Redesigning a minibinder against a DUF3788 protein

The target is a DUF3788 domain-containing protein from Eubacteriales.

Target sequence: MYERMLIKEVQPSMEDIFSTIGKEGEKHWKILDEFFRSSYDIEAEIRFPFGNSYGWGVRYRHRSKTLCYMFPENGAFTVFFQIGKQEVARVLEKLADFLPRTVEIWEKRYPCGEGGWLYYRVLKPEEINDIKELIKFKKKPVR

Starting binder sequence: HLSPKEPPEEMLMAVLKKIKKKAKKDPKLKKLYDKFMKARKAKSPTASSLKQDLMDYYFNDVD

Modelled complex:
């Protein structure tokens, strides 16, 4: 059951987040966190950004550019990110190389023009590679 | 298992609320916001493209 952390008055620590998402979730989260920090000039902040539908999450930004939010859930976490106008062509060129689940998430996106908002719950380690590729389309690594 | 199903309207409204607040100090954001909101209210076929322009600017360029 992937219940979000919905108590706005109680800001979680990262330890609270890791306890909530579980040991496997923590491993996946740390792989992504390490990728973000090694690839970009990261500012990561725990926020309650979009009300009770989302709950507490961590916003990862490279300077003014939001790369994603990661929303902890009971037993997993979801990566929320936007694919904008300039990224759509790159996504379409690589669709055959993504996992079938990544393609399904793309096809079921909340649309904004030809792009949109992707909600990717991380359940398996191989999915992390596709998420990294999608984030690289949004912003080329600076290191 | 399926990605979490988020109510698109609640998410959109939360983002628009943040955009409206920031638009008070960002003329380009305000222009994009106003164009989108007008098209959305009119149920114009251009609303989706205007939403993309607004969100592209907000997520990429707005502190």

All structures and binding outcomes described here are computed, not measured.

Problem: What happens when the binder takes S48Y, K51M and D63Q? In its third helix, S48 hydrogen-bonds to target G113, and K51 to target Y110 and P111. D63, in the terminal loop, forms a salt bridge with target R61.

Solution: Predicted affinity decreases sharply, so the starting design remains the template, the best design so far. Y48 finds no stable partner, M51 only grazes target Y110, and Q63 trades the salt bridge for a hydrogen bond to target Y69. The lost polar contacts probably matter, though no single substitution can be blamed.

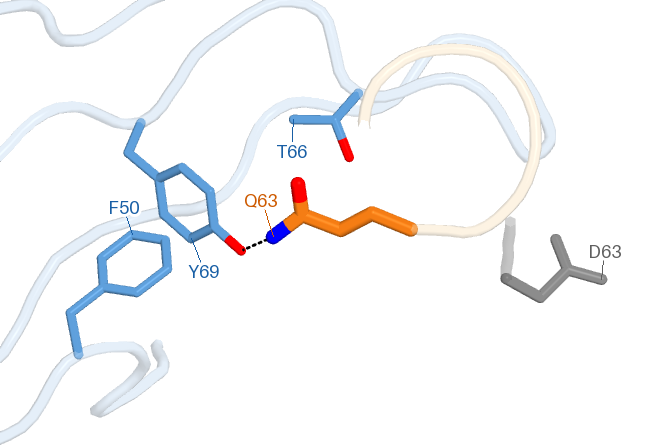
D63Q near target F50, T66 and Y69, with the old binder laid onto the new pose; the old side chain is gray, the new one orange and target residues blue. Each close-up shows one of several predicted models, with close polar atoms joined by dashes; the text counts only contacts that most of the models share.

Problem: What about K51R alone? The binder's lysine lies along target Y110 and C112, hydrogen-bonding to Y110 and the P111 backbone.

Solution: The substitution is predicted to be neutral and is not kept. Arginine lets go of target Y110 but holds P111 and C112, suggesting that either long, positive side chain can serve here.

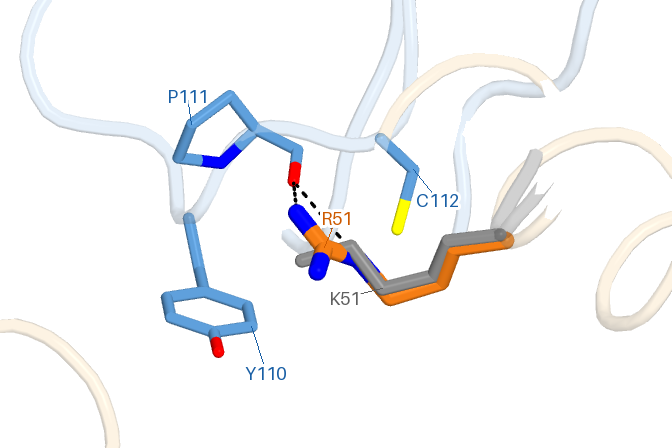
K51R beside target Y110, P111 and C112.

Problem: How do P4V and P8G affect the binder's first helix? P4 rests against target T78 and R121, and P8 against target Y110.

Solution: The pair is favored by the calculation and becomes the template. Both new residues touch the target only lightly, but the backbones of binder P7 and M55 gain hydrogen bonds to target Y54 and Q82, respectively. Removing two rigid prolines may let the binder settle differently.

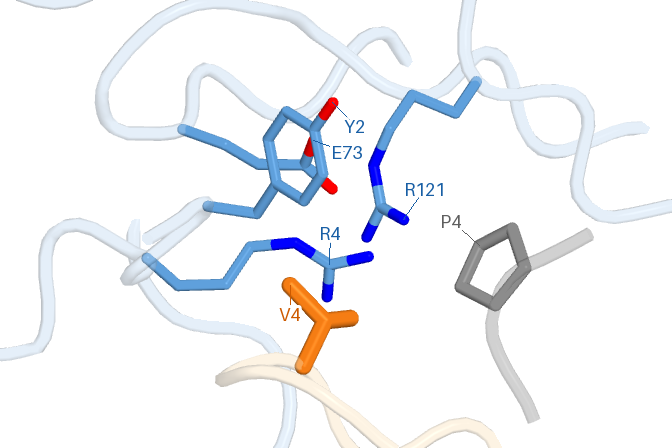
P4V with target Y2, R4, E73 and R121, the old binder laid onto the new pose.

Problem: What does M11F do? This first-helix methionine sits among the target's aromatic F50, Y54, F80 and W117.

Solution: Computed binding goes down steeply, and methionine stays. Phenylalanine reaches the same rings, but binder P7 loses its bond to target Y54, and binder K51 leaves target Y110. A flexible chain probably fits this pocket in a way that a rigid ring cannot without shifting its neighbors.

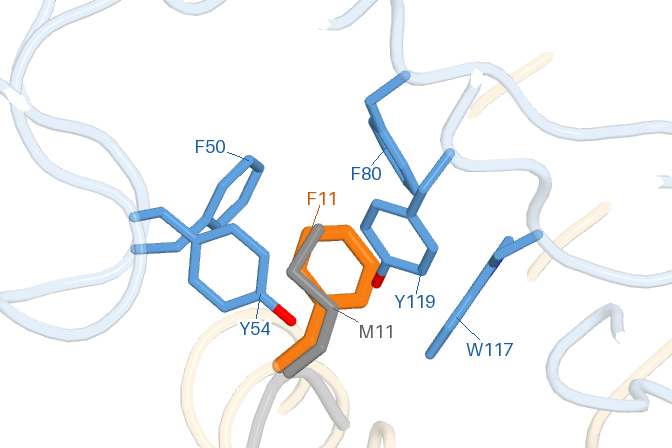
M11F among target F50, Y54, F80, W117 and Y119.

Problem: How does the binder respond to K51E with Q52L? K51 engages target Y110, P111 and C112, while neighboring Q52 touches target K85 and G113 and bonds to the C112 backbone.

Solution: The variant underperforms badly in silico and is dropped. E51 still bonds to target Y110 and L52 keeps similar neighbors, but both bonds to the target loop's backbone vanish. Glutamate cannot donate a hydrogen bond to a carbonyl as lysine can, which may explain part of the loss.

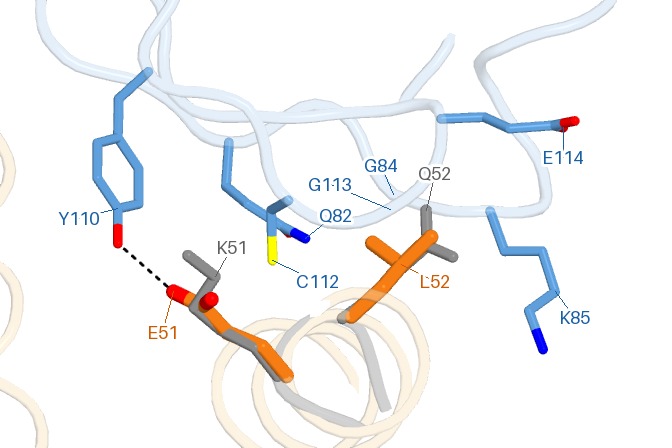
Q52L and K51E with target Q82, G84, K85, Y110, C112, G113 and E114.

Problem: What follows from A14G and V62T? Binder A14, in the first helix, leans on target F50. V62, ending the third, bonds through its backbone to target R61.

Solution: The calculation strongly disfavors the pair, leaving the template unchanged. G14 loses target F50, T62 only brushes target S64 and K65, and binder F59 separates from target T66. Glycine may weaken the helix as well as removing a contact, but its effect is not isolated.

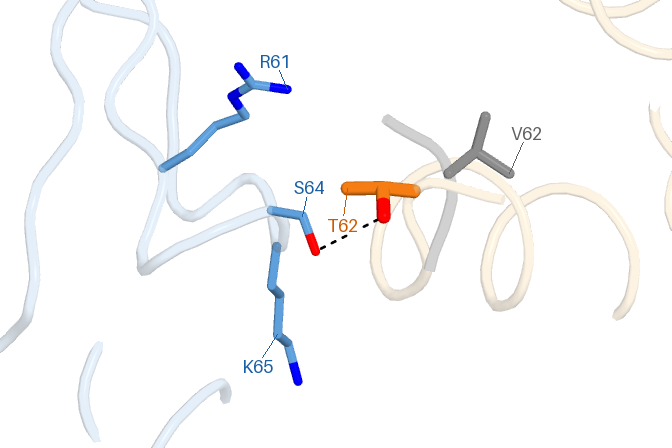
V62T near target R61, S64 and K65.

Problem: What is the effect of L12I, K18A and D56E? In the first helix, L12 touches target W117 and K18 touches target P49. In the third, D56 hydrogen-bonds to target Q82 and the K85 backbone.

Solution: The set is predicted to be highly deleterious and is discarded. I12 adds contact with target Y110, but A18 has no lasting partner and the longer E56 misses target Q82. Binder N60 also loses its bond to target K65. Any of these changes could contribute.

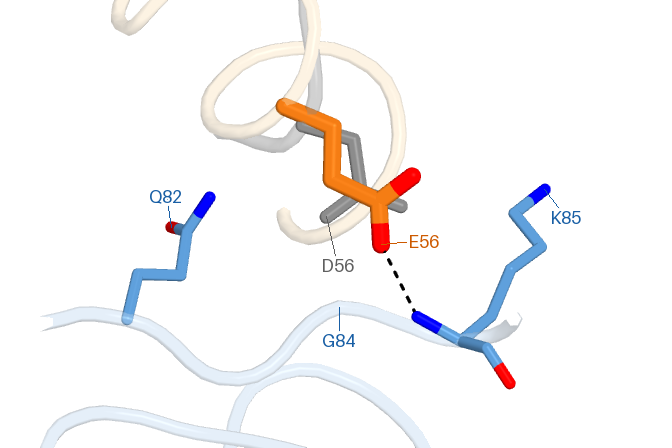
D56E beside target Q82, G84 and K85.

Problem: How do V4I and A14T fare in the first helix? V4 skims target R121, and A14 meets target F50.

Solution: Predicted affinity decreases, so neither is kept. I4 has no consistent contact, T14 stays on target F50, and the bond from binder N60 to target K65 disappears. Threonine suits helices less well than alanine, but the contacts offer no clear explanation.

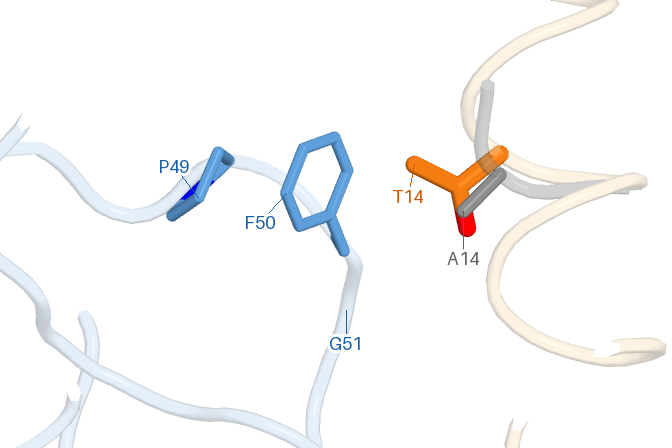
A14T next to target P49, F50 and G51.

Problem: What does Q52G change? The binder's glutamine lies against target K85, C112 and G113, bonding to the C112 backbone.

Solution: Computed binding holds about level, and the template stands. Glycine makes only faint contact, while binder K18 gains target F50 and binder M55 gains target C112. The glutamine appears dispensable, perhaps because small adjustments elsewhere compensate.

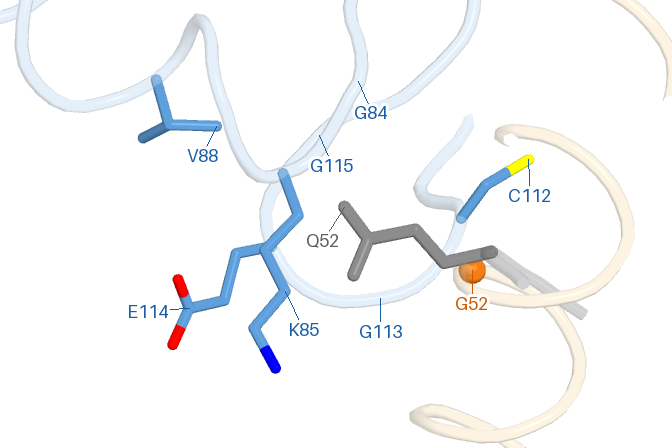
Q52G with target G84, K85, V88 and C112 through G115.

Problem: What happens with D56F? The binder's aspartate touches target G84 and hydrogen-bonds to target Q82 and K85.

Solution: It underperforms in silico and is set aside. The ring lies along target Q82, I83 and G84 without those hydrogen bonds, and binder D53 loses its salt bridge to target K85. A bulky nonpolar group seems ill-suited to this polar patch.

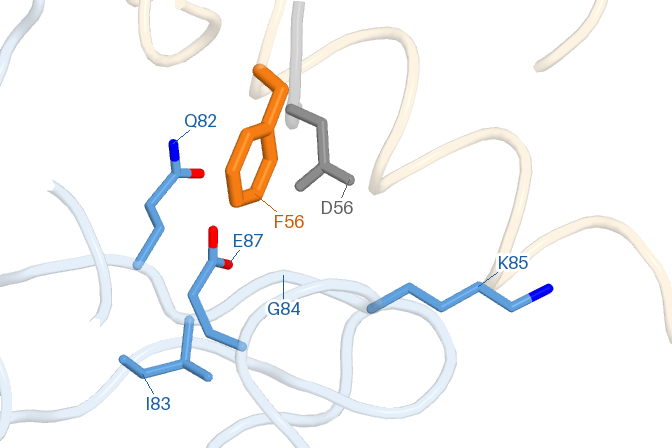
D56F against target Q82, I83, G84, K85 and E87.

Problem: What if K5Q, Q52G and D61Y come together? K5, in the first helix, grazes target S53. In the third, Q52 lies against target K85, C112 and G113, and D61 grazes target S64.

Solution: Predicted affinity increases greatly, making this the new template. None of the new residues makes firm contact, but binder D63 gains hydrogen bonds to target R59, R61 and T66. Better seating of the binder's tail may be responsible. Since Q52G alone was neutral, the gain probably needs at least one of the other substitutions.

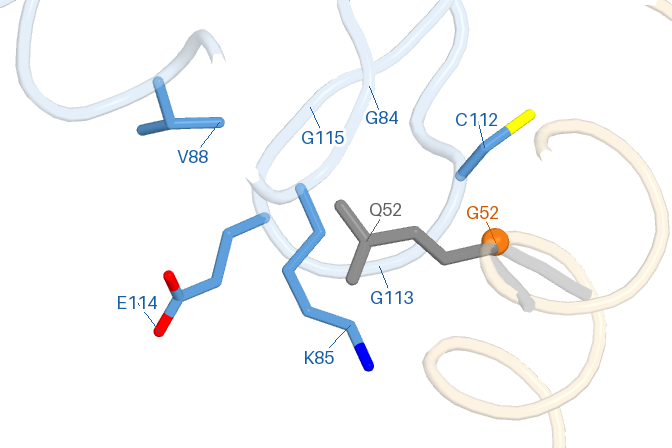
Q52G near target G84, K85, V88 and C112 through G115.

Problem: How does this template take K51M, M55F and D63S? K51 engages target Y110 through C112, and third-helix M55 rests on target W117. D63 now forms a salt bridge with target R59 and hydrogen-bonds to target R61, T66 and Y69.

Solution: Computed binding goes far down, and the set is dropped. M51 and F55 make nonpolar contacts, but the hydrogen bonds at 51 are gone, and S63 keeps only a backbone bond to target R59. Stripping polar anchors from both sites is a plausible cause.

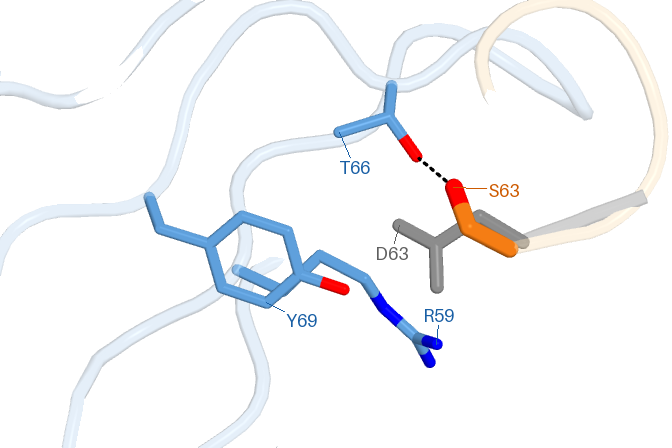
D63S with target R59, T66 and Y69.

Problem: What do E6Q, E9I and S48P bring? In the first helix, E6 forms a salt bridge with target R4, and E9 bonds to target Y110. S48 holds target G113 through both backbone and side chain.

Solution: The calculation shows no real preference, so the template stays. Q6 and I9 give up those polar contacts, while P48 preserves the backbone bond to target G113. The three original side chains seem nonessential, although opposing effects could cancel.

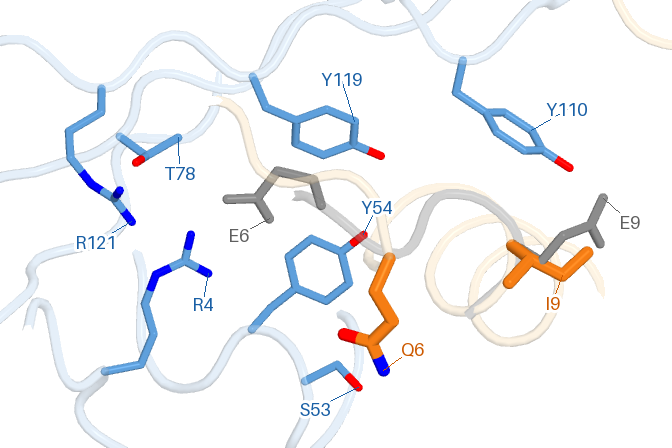
E6Q and E9I with target R4, S53, Y54, T78, Y110, Y119 and R121.

Problem: What is the result of M55S? The binder's methionine rests on target W117, and its backbone bonds to target Q82.

Solution: Predicted affinity is essentially unchanged, and serine is not adopted. It touches target C112 and hydrogen-bonds to W117, while binder V15 also meets that tryptophan. These contacts may offset the lost bulk.

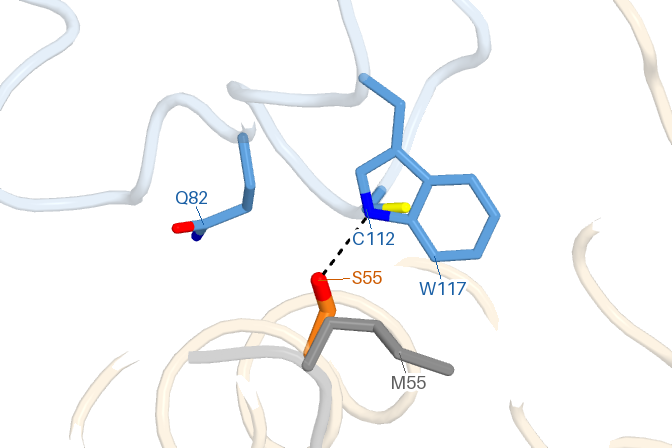
M55S beside target Q82, C112 and W117.

Problem: How do E6R, S49I and F59T play out? E6 pairs with target R4. In the third helix, S49 skims target G113, while F59 contacts target T66, F80, Q82 and W117.

Solution: The variant performs like the template in silico and is not kept. R6 has no stable partner, and I49 remains peripheral. T59 retains the backbone bond to target T66, still touches W117 and adds a hydrogen bond to Q82, which may make up for the missing ring.

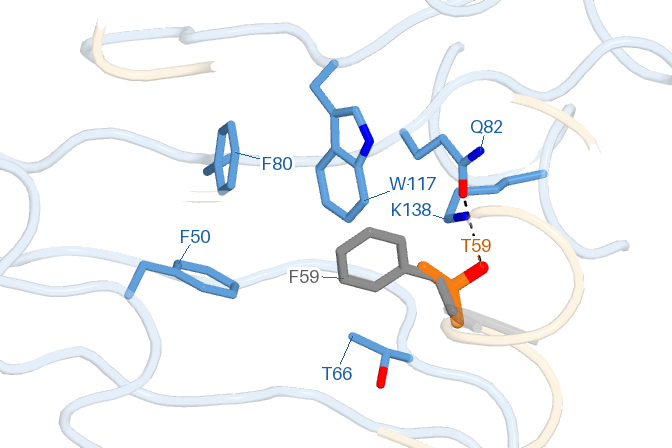
F59T with target F50, T66, F80, Q82, W117 and K138.

Problem: What about N60F? Late in the third helix, this asparagine hydrogen-bonds to target K65 and, through its backbone, to target S64.

Solution: It is strongly disfavored by the calculation, so asparagine remains. The ring merely brushes target K65 and K138, both bonds are lost, and binder F59 loses its backbone bond to target T66. The polar side chain probably helps fasten this end of the helix.

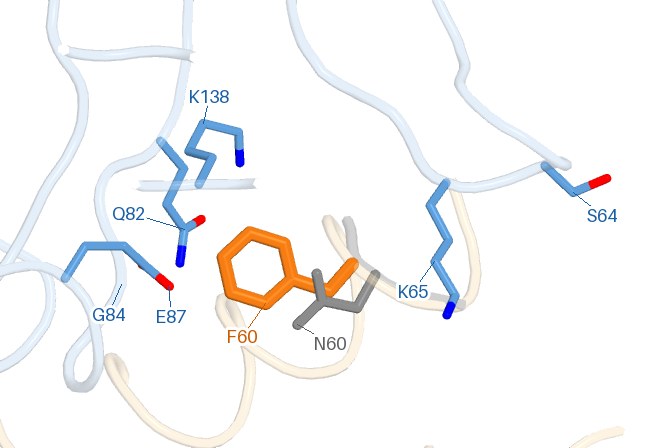
N60F near target S64, K65, Q82, G84, E87 and K138.

Problem: What does P7L do in the first helix? The proline lies against target Y54 and bonds to it through the backbone.

Solution: The substitution is predicted to be beneficial and enters the template. Leucine keeps both interactions and also reaches target Y119, while binder V4 gains target R109, Y110 and Y119. A longer hydrophobic side chain probably covers the tyrosines better, and losing proline may help the helix adjust.

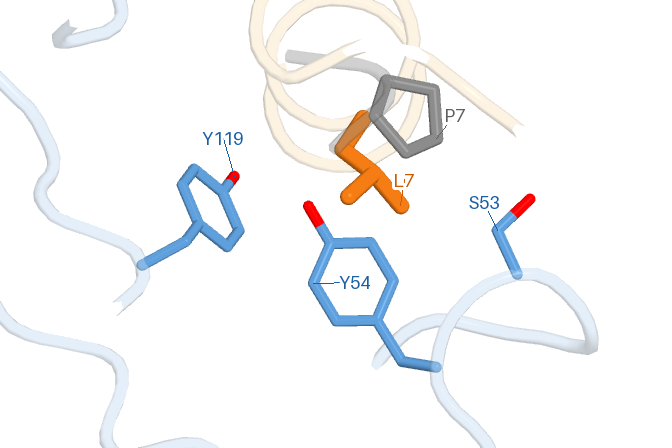
P7L beside target S53, Y54 and Y119.

Problem: What comes of M11K with G52Q? M11 occupies the pocket of target F50, Y54, F80 and W117, and G52 lightly touches target C112 and G113.

Solution: Computed binding goes down, and the template is retained. Q52 recovers its earlier contacts and K11 meets the same rings, but binder F59 loses target F80 and W117. Because glutamine and glycine were interchangeable earlier, a charge in the aromatic pocket is the likelier cause.

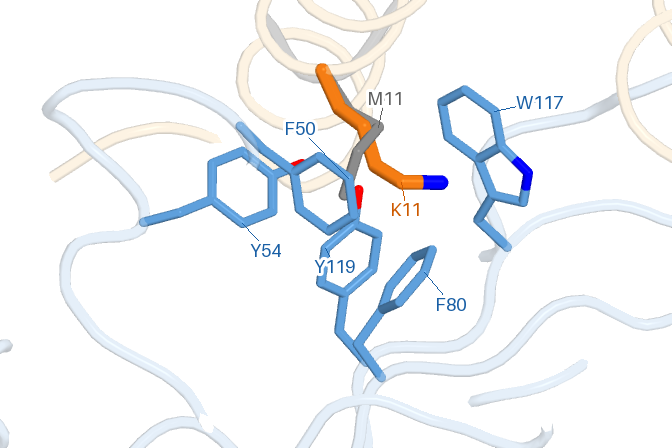
M11K among target F50, Y54, F80, W117 and Y119.

Problem: How does the binder handle L12F and D56N? L12 touches target W117, and D56 hydrogen-bonds to target Q82.

Solution: The pair is predicted to be neutral and is not carried forward. F12 spans target Y110 and W117, while N56 only skims target Q82 and G84. Added aromatic contact may balance the lost bond, or position 56 may simply accept another short polar residue.

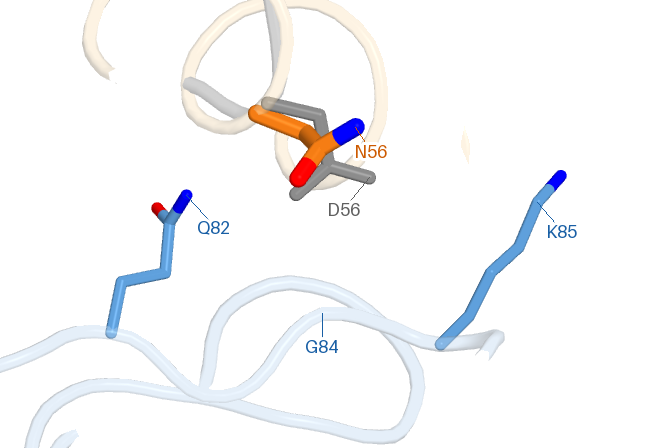
D56N with target Q82, G84 and K85.

The best design overall carries P4V, K5Q, P7L, P8G, Q52G and D61Y. It far outperforms the starting binder in silico, and its interface is predicted with confidence.

Final binder sequence: HLSVQELGEEMLMAVLKKIKKKAKKDPKLKKLYDKFMKARKAKSPTASSLKGDLMDYYFNYVD

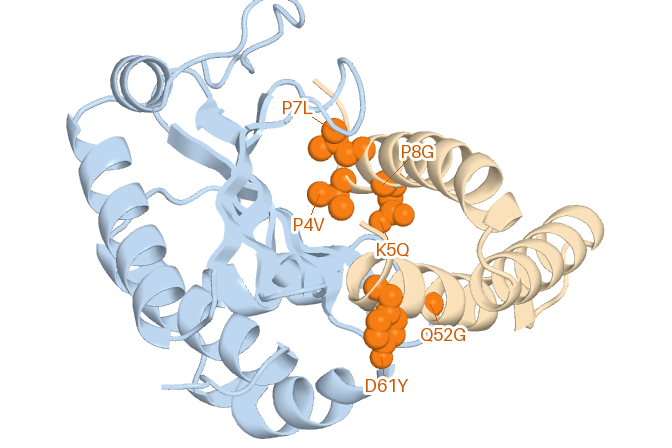
The final complex, with the target pale blue, the binder pale orange and side chains that differ from the start as orange spheres.

Against this target, the predictions favor a first helix that covers the aromatic surface with nonpolar side chains. Binder M11 fills the pocket of target F50, Y54, F80 and W117, leucine at 7 spans target Y54 and Y119, and binder A14 and V15 cover target F50. Replacing this helix's prolines is favored in the combinations tried.

Along the third helix and tail, the predictions favor polar anchors: lysine or arginine at 51 for the target's Y110 to C112 loop, a short polar residue at 56 near target Q82, asparagine at 60 for target K65, and aspartate at 63 near target R59, T66 and Y69. The case for D63 rests only on combined substitutions. Binder positions 52 and 55 tolerate small residues, and the backbone bonds at 48 and 59 can survive a change of side chain.

The clearest things to avoid are phenylalanine at binder positions 11, 56 and 60. Less certainly, the predictions also disfavor a charge at 11, loss of the positive charge at 51, and replacing the alanine at 14.